# Editing a minibinder against a DUF7674 domain-containing protein

The target is a DUF7674 domain-containing protein, possibly just one domain of it. Its binding site is mostly helical, with aromatic side chains among many acidic ones. The binder has 75 residues and meets the site with its first and third helices.

Target: MIADHFLGQLLDRVPETRAGLEEMYEDEDADGDGGAPIEALPASDTDLDLYGILLDGLVRPVLQPALAAPERDEDLLRRCFGFVEEVYEVDTQYTRGAVYFQVLESLLDAREYLDNAVPFLRGNLREPVSKMLRNYEVEGYEDGLPPL

Starting binder: RRRRRLERFIRIIARMIERLEERIRRSGGGSSASDIRRRIKTLKAAIAALLFDDPEAEDTMKSIINELQSIYDQL

Here is the predicted structure of the unmutated complex.
């Protein structure tokens, strides 16, 4: 596994994302070799898609439904946020921006997403989330995340 | 062909711009507000001028995302 191959790392950590990722990379013009797994796509082709991988691969089809589910899948949520922490830990302008805009701001799409995510927002994600909550003056989180 | 990829980028960029504009409205953007608004207007014009069959379209979208990230880092 290439350390900067985000698509392959996401599939390894959160295999539940496969269906959405396969839909993203459905290429009608190049489907003549349709047996190759999407993990085989070069990192040079897929790392540029990190914004789409996070939003359309992870957040919308997996993370937000899990945050809205009546029974909390703690293992799934831990794996989702664990992957997000690893992307953020790469610590470039690009990876920080992708995490912030696609994952963290998506927690504001519904109050239940944010509330149910709080126990899983750990480590290097805590500061950017708290900054976001203060900047948006989110009710109940005006001073950032509560202590763990 | 990469049309679906480019349409995905446009949706993502539009969402980023909406969030930045809301943040500027709430905070006022400080002394940089007019400069940031001008930069966003330039980006909106660049997006509107995109031709999906342009071989440089993908590089243009990367540049737009990088500029939006730069604006975000100022806030």
């Amino acid at each position: 596994m290439i350390a900067d191959h985000f698509l392959g790392q996401l599939l390894d950590r959160v295999p539940e994302t496969r269906a959405g990722l396969e839909e993203m990379y459905e290429d009608e013009d190049a489907d003549g070799d349709g047996g190759a797994p999407i993990e085989a796509l070069p990192a040079s082709d897929t790392d540029l898609d990190l914004y789409g991988i996070l939003l359309d691969g992870l957040v919308r089809p997996v993370l937000q439904p899990a945050l809205a589910a009546p029974e909390r899948d703690e293992d799934l949520l831990r794996r989702c946020f664990g992957f997000v922490e690893e992307v953020y830990e790469v610590d470039t302008q690009y990876t920080r921006g992708a995490v912030y805009f696609q994952v963290l701001e998506s927690l504001l799409d519904a109050r239940e997403y944010l509330d149910n995510a709080v126990p899983f927002l750990r480590g290097n994600l805590r500061e950017p989330v708290s900054k976001m909550l203060r900047n948006y003056e989110v009710e109940g989180y005006e001073d950032g995340l509560p202590p763990l | 062909r990469r049309r679906r990829r480019l349409e995905r980028f446009i949706r993502i960029i539009a969402r980023m711009i909406e969030r930045l504009e809301e943040r500027i409205r709430r905070s006022g953007g400080g002394s940089s507000a007019s400069d940031i608004r001008r930069r966003i207007k330039t980006l909106k014009a660049a997006i509107a001028a995109l031709l999906f069959d342009d071989p440089e379209a993908e590089d243009t979208m990367k540049s737009i995302i990088n500029e939006l990230q730069s604006i975000y880092d100022q806030l």

Every structure here is computed, and so is every gain, loss or tie. Each mutant is built from, and compared with, the best design so far, called the working design. Edited positions are always the binder's.

## R to N at position 4

What does asparagine do near the start of helix 1?

Prediction: The mutant binds more weakly. It has no reliable modelled pose, and R4 had no stable target contact to lose, so the contacts leave this unexplained.

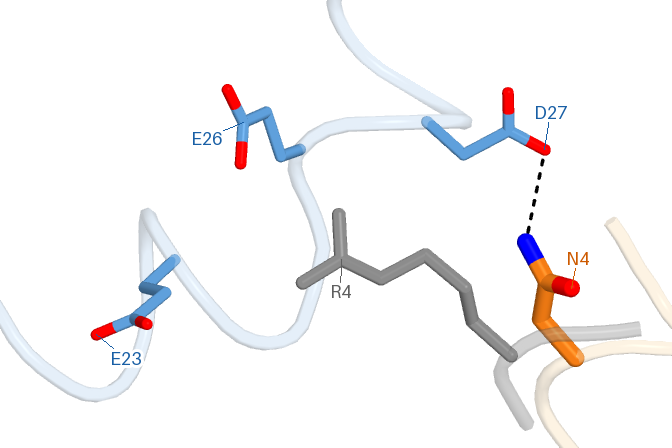
R to N at position 4 near target E23, E26 and D27, with the old side chain gray, the new one orange and target residues blue. Here and below, any dashes link polar atoms that lie close in one sampled model; the text counts only contacts that most of the models share.

## K to Y at position 62

How does tyrosine compare with this helix 3 lysine?

Prediction: Binding is about the same. Both side chains rest against target L48, so the ring apparently adds little. The edit is not kept.

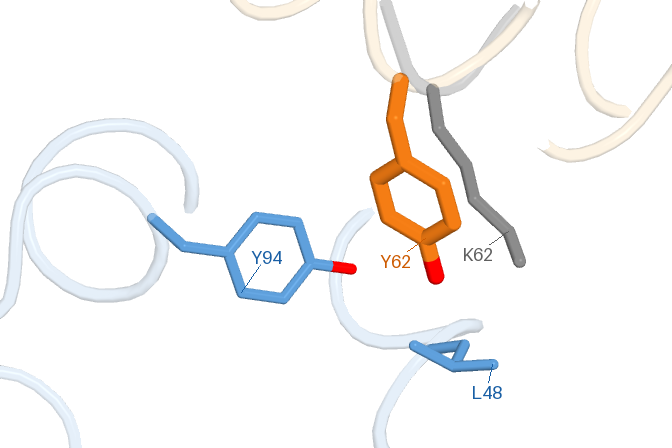
K to Y at position 62, with target L48 and Y94.

## R to H at position 15

What follows from histidine midway along helix 1?

Prediction: Binding weakens, and the pose becomes uncertain. Despite lying near the target's positive R60, arginine touches target L55, hydrogen-bonds to S106 and the F101 backbone, and forms a salt bridge with D109. Shorter, mostly neutral histidine probably cannot do the same.

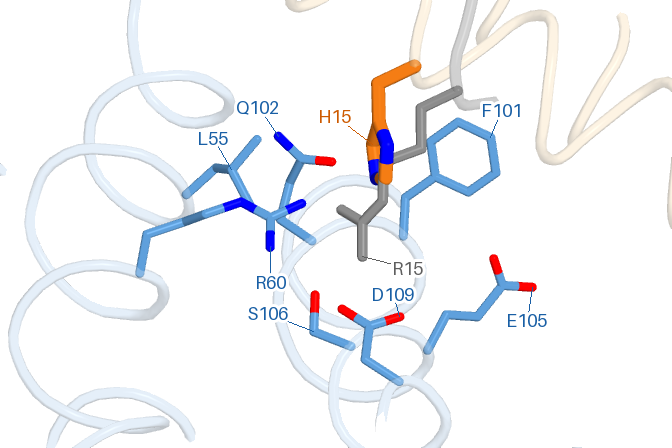
R to H at position 15, with target residues including L55, F101, S106 and D109.

## E to K at position 22

What does reversing this helix 1 charge do?

Prediction: This mutant binds more weakly, with no dependable pose. E22 has no consistent target contact, so the cause is unclear, but added positive charge is evidently no automatic gain against an acidic target.

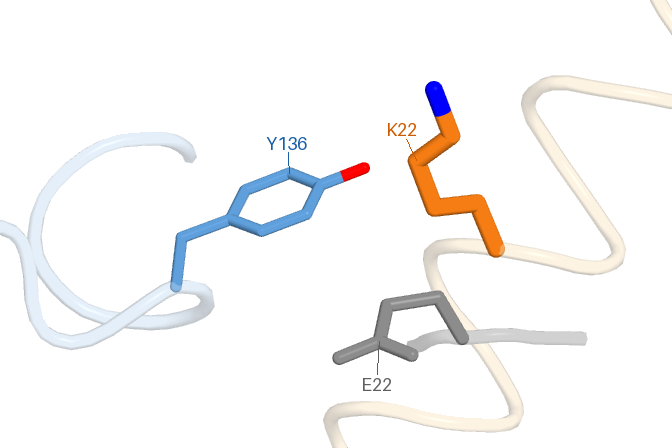
E to K at position 22, with target Y136.

## Y to N at position 72

How does asparagine fare in place of this helix 3 ring?

Prediction: The mutant binds much more tightly and becomes the working design. Like tyrosine, asparagine lies against target Y100 and F101, and binder R23 now hydrogen-bonds to Y100. The smaller side chain may let the binder settle better against these rings.

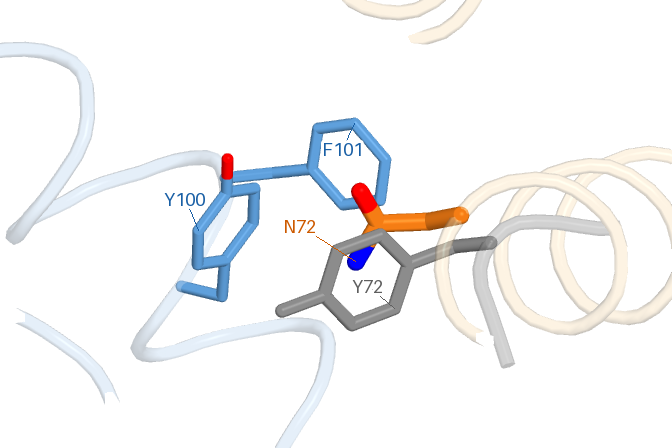
Y to N at position 72, with target Y100 and F101.

## L to Q at position 68

What happens when this helix 3 leucine turns polar?

Prediction: Binding is weaker. Leucine only grazes target F101, and glutamine makes no lasting contact. The pose shifts: binder R4 gains a salt bridge to target D31, but binder R5 and R11 lose theirs to D49 and D56. Leucine may help hold the binder's helices in place.

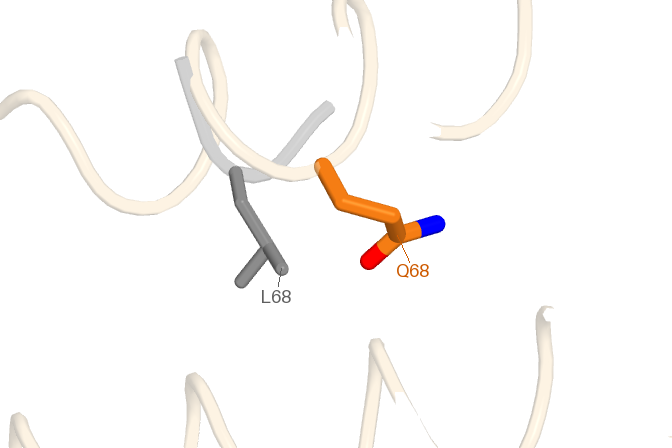
L to Q at position 68, with no target residue near enough to draw.

## R to E at position 19 and I to L at position 65

What comes of editing both contacting helices?

Prediction: The pair binds more weakly. Binder R19 forms salt bridges with target E105 and D109, whereas glutamate puts like charge beside E105. Position 65 touches target Y51 either way. Charge reversal is the likelier cause, though neither edit is tested alone.

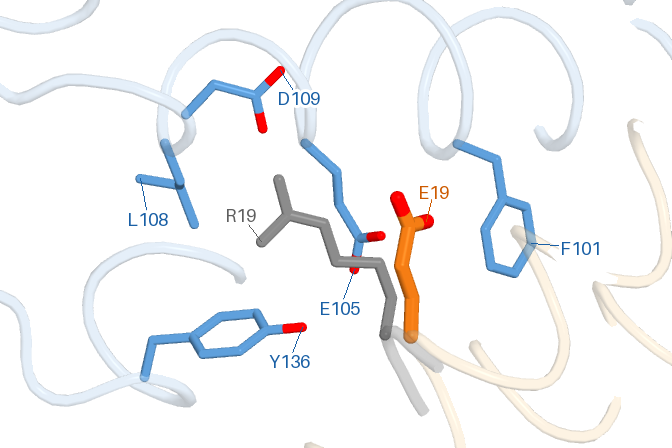
R to E at position 19, with target residues including E105, D109 and Y136.

## R to S at position 15

How does a small polar residue do here?

Prediction: The mutant binds more weakly. Serine keeps none of arginine's contacts, including those with target S106 and D109. Together with histidine, it suggests that length and positive charge matter here.

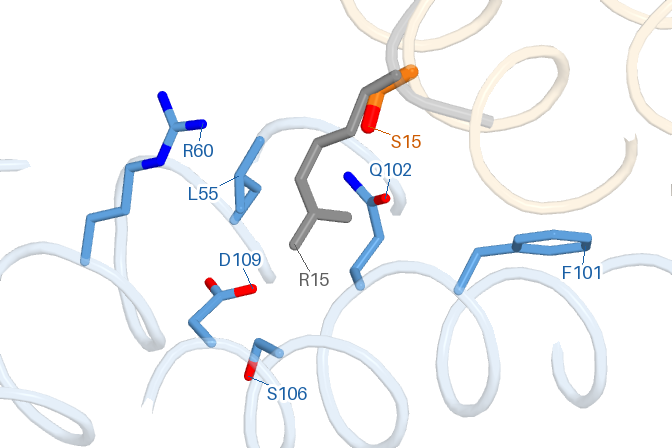
R to S at position 15, with target residues including L55, S106 and D109.

## M to W at position 16

What does tryptophan do at this helix 1 position?

Prediction: Binding is far weaker. Tryptophan touches target Y51 and F101, as methionine does, but binder R15 loses contact with target L55, L20 with F101, and R23 its hydrogen bond to Y100. The rigid ring probably props its neighbours away.

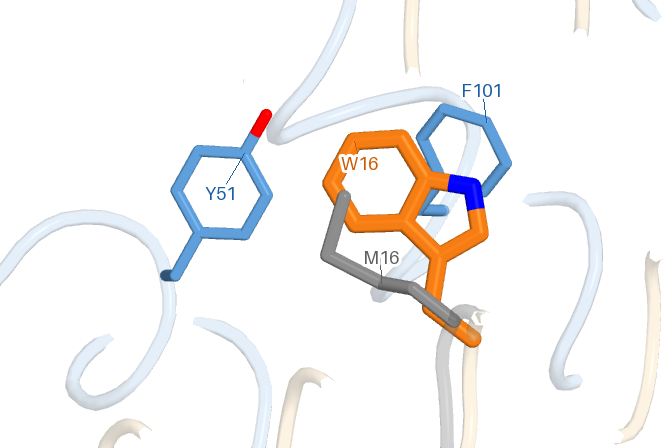
M to W at position 16, with target Y51 and F101.

## M to K at position 16

And what about lysine?

Prediction: This mutant also binds much more weakly, and its placement is uncertain. Lysine is flexible like methionine, but burying its charge against target Y51 and F101 would be costly. The position seems to need a side chain both slim and nonpolar.

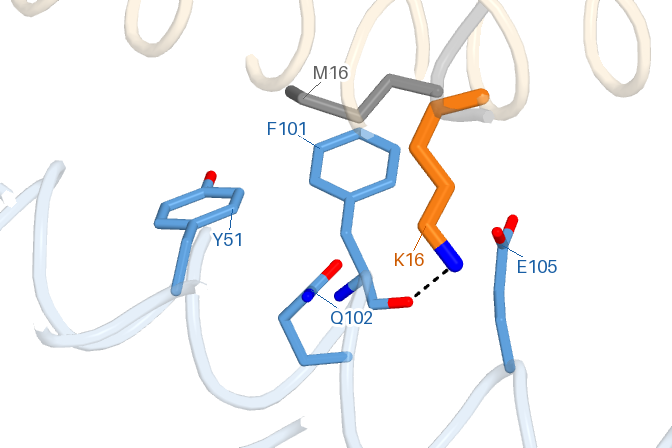
M to K at position 16, with target Y51, F101, Q102 and E105.

## I to L at position 12

What does swapping isomers do in helix 1?

Prediction: Binding weakens sharply. Both residues contact target Y51, and the only contact lost is a like-charge approach between binder R11 and target R60. That does not explain the drop, though isoleucine's branching may fit better.

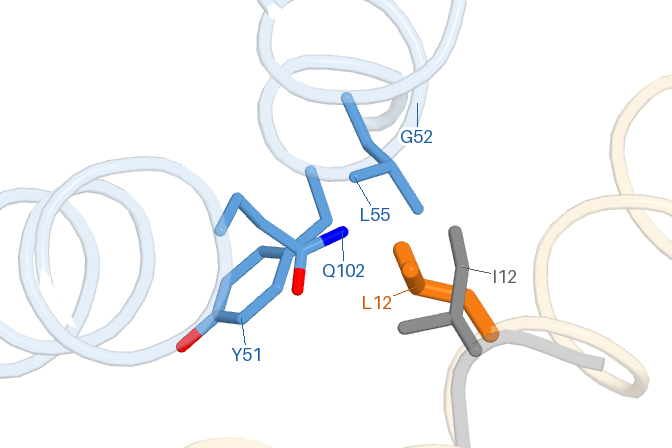
I to L at position 12, with target Y51, G52, L55 and Q102.

## R to Q at position 4 and F to Y at position 9

How do these helix 1 edits fare together?

Prediction: The mutant binds more weakly. In the working design, R4 hydrogen-bonds to the backbone of target E23 and E26; glutamine instead rests on D27. F9 brushes target L48, and tyrosine brushes L48 and D49. The lost hydrogen bonds may matter, but the edits cannot be separated.

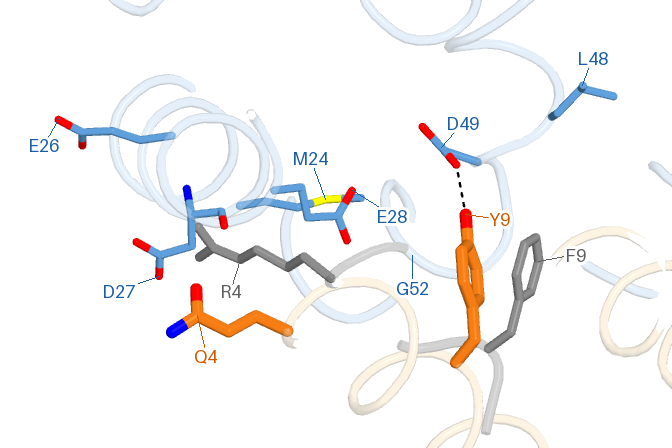
R to Q at position 4 and F to Y at position 9, with target residues including E26, D27, L48 and D49.

## R to W at position 23 and R to Y at position 26

What do aromatic rings do late in helix 1?

Prediction: Together they bind far more weakly, without a trustworthy pose. Both arginines lie against target Y136, with R23 hydrogen-bonding to Y100 and R26 to the Y136 backbone. Crowding or lost bonds could be responsible, at either position.

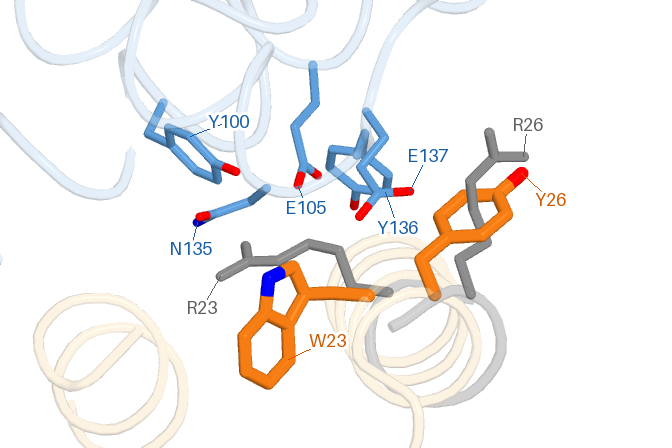
R to W at position 23 and R to Y at position 26, with target residues including Y100, N135 and Y136.

## K to L at position 62

How does leucine compare with lysine here?

Prediction: This mutant binds more tightly and is the new working design. Lysine now only skims target L48, while leucine packs against Y94. Since the earlier tyrosine stayed on L48 and made no difference, reaching Y94 with a compact nonpolar group may be what counts.

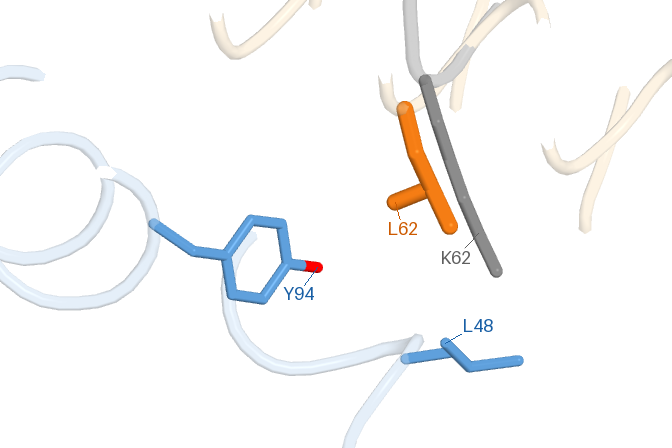
K to L at position 62, with target L48 and Y94.

## N to H at position 66

What does histidine do one helical turn along?

Prediction: Binding weakens. N66 sits against target Q93 and hydrogen-bonds to it through a backbone atom; histidine only brushes Q93 and Y94. Binder Q69 gains a hydrogen bond to target Y51, but L62 loses Y94, suggesting that the ring disturbs nearby packing.

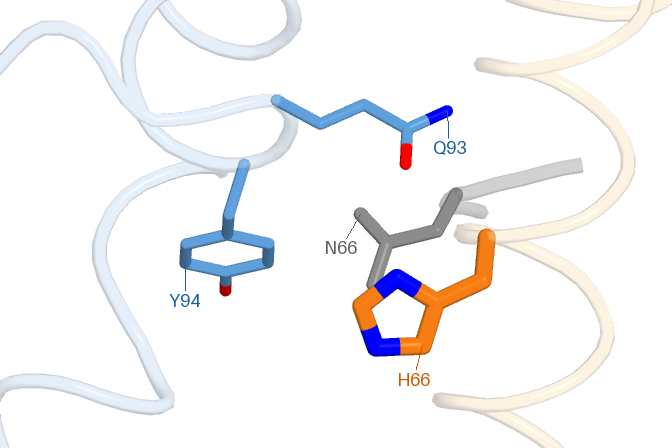
N to H at position 66, with target Q93 and Y94.

## F to D at position 9

What follows from aspartate at this helix 1 position?

Prediction: The mutant binds much more weakly. Phenylalanine's light touch on target L48 disappears, as does the hydrogen bond between binder N66 and target Q93. These losses seem small for the effect; F9 may also support the binder's nonpolar core.

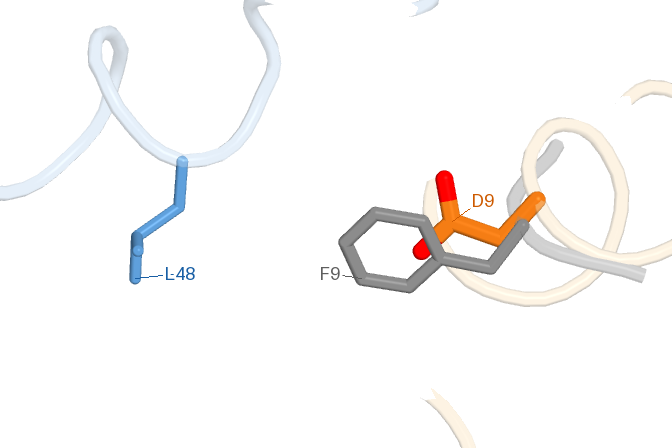
F to D at position 9, with target L48.

## R to V at position 23 and Q to N at position 69

How does shortening a side chain on each helix turn out?

Prediction: The pair binds more tightly and becomes the working design. Valine gives up arginine's hydrogen bond to target Y100 but packs against N135 as well as Y136. Where glutamine leans on target Q93 and G97, asparagine hydrogen-bonds to Y51 and the Q93 backbone.

Binder N66 loses Q93, while R4 gains a salt bridge to target E28, E22 meets Y136, and I65 meets Y94. Shorter side chains may allow a closer fit, but neither edit can be credited alone.

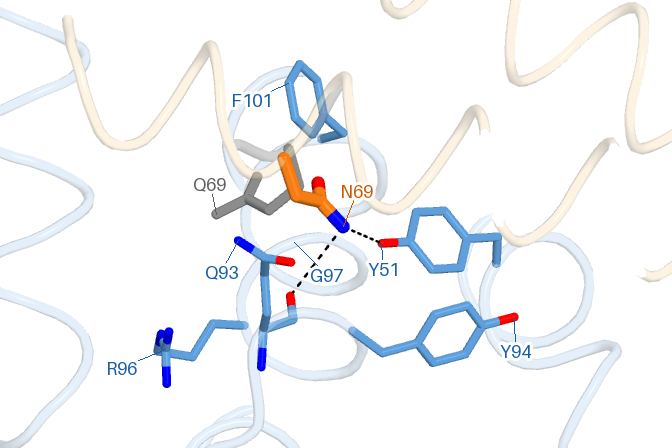
Q to N at position 69, with target residues including Y51, Q93 and G97.

## I to W at position 65

What does tryptophan do at this helix 3 position?

Prediction: Binding is far weaker, and no pose is well defined. Isoleucine nestles against target Y51 and Y94, where tryptophan probably lacks room.

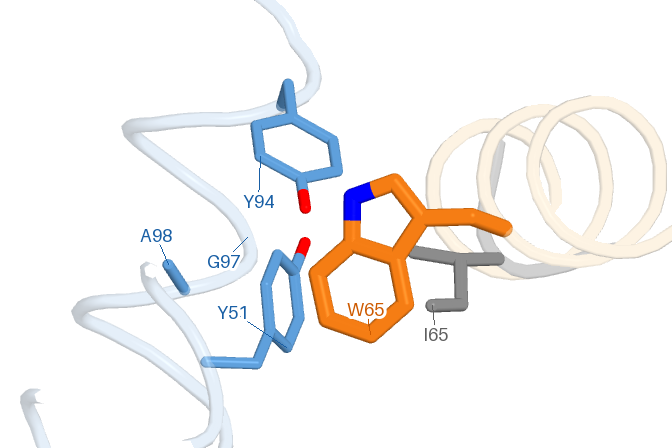
I to W at position 65, laid onto the earlier design's pose, with target Y51, Y94, G97 and A98.

## D to Q at position 73

What does removing this helix 3 charge do?

Prediction: Binding is essentially unchanged. Aspartate's hydrogen bond to target Q93 gives way to glancing contacts with Q93, R96 and K131, so that bond seems dispensable. The edit is not kept.

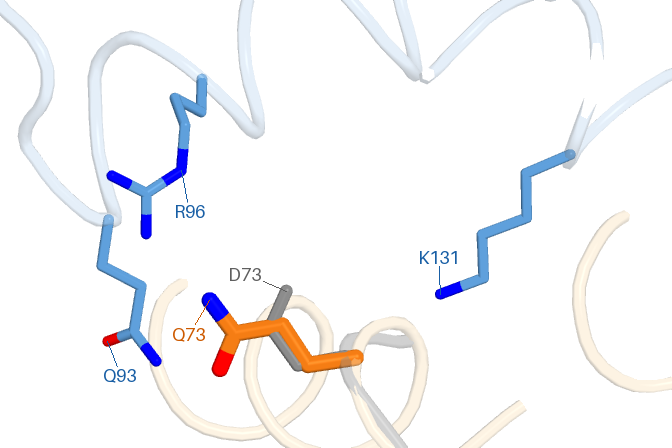
D to Q at position 73, with target Q93, R96 and K131.

## The resulting design

The best design carries Y to N at position 72, K to L at position 62, R to V at position 23 and Q to N at position 69. It is predicted to bind much more tightly than the start, with a confidently modelled interface.

Final binder: RRRRRLERFIRIIARMIERLEEVIRRSGGGSSASDIRRRIKTLKAAIAALLFDDPEAEDTMLSIINELNSINDQL

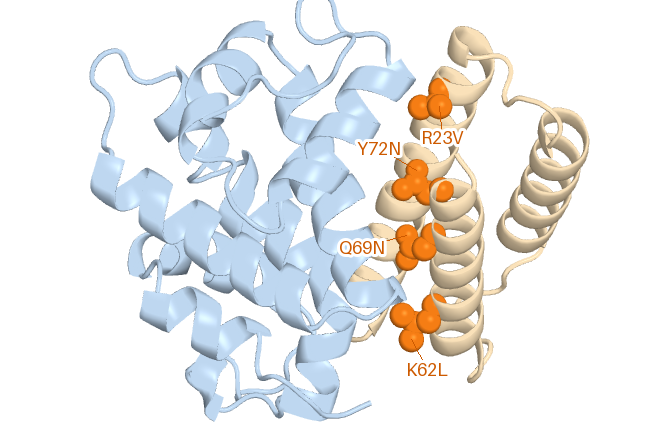
The final complex, with the target pale blue, the binder pale orange and side chains that differ from the start as orange spheres.

## What this target wants

The predictions favor closely fitting nonpolar side chains against the target's rings: binder I12, M16 and L20 on target Y51 and F101, and L62 and I65 on Y94. They favor small amides further along helix 3, with N72 against target Y100 and F101 and, in combination with V23, N69 bonding to Y51 and Q93.

Around this centre, they favor arginines facing acids: binder R4 with target E28, R5 and R8 with D49, and R19 with E105 and D109. Binder R26 engages target Y136. R15, F9 and L68 also appear worth keeping, although they make no steady contact in the final model.

The predictions argue against tryptophan at positions 16 and 65, charge at 16, aspartate at 9, leucine at 12, histidine at 66, lysine at 22 and paired rings at 23 and 26, and probably against an acid at 19.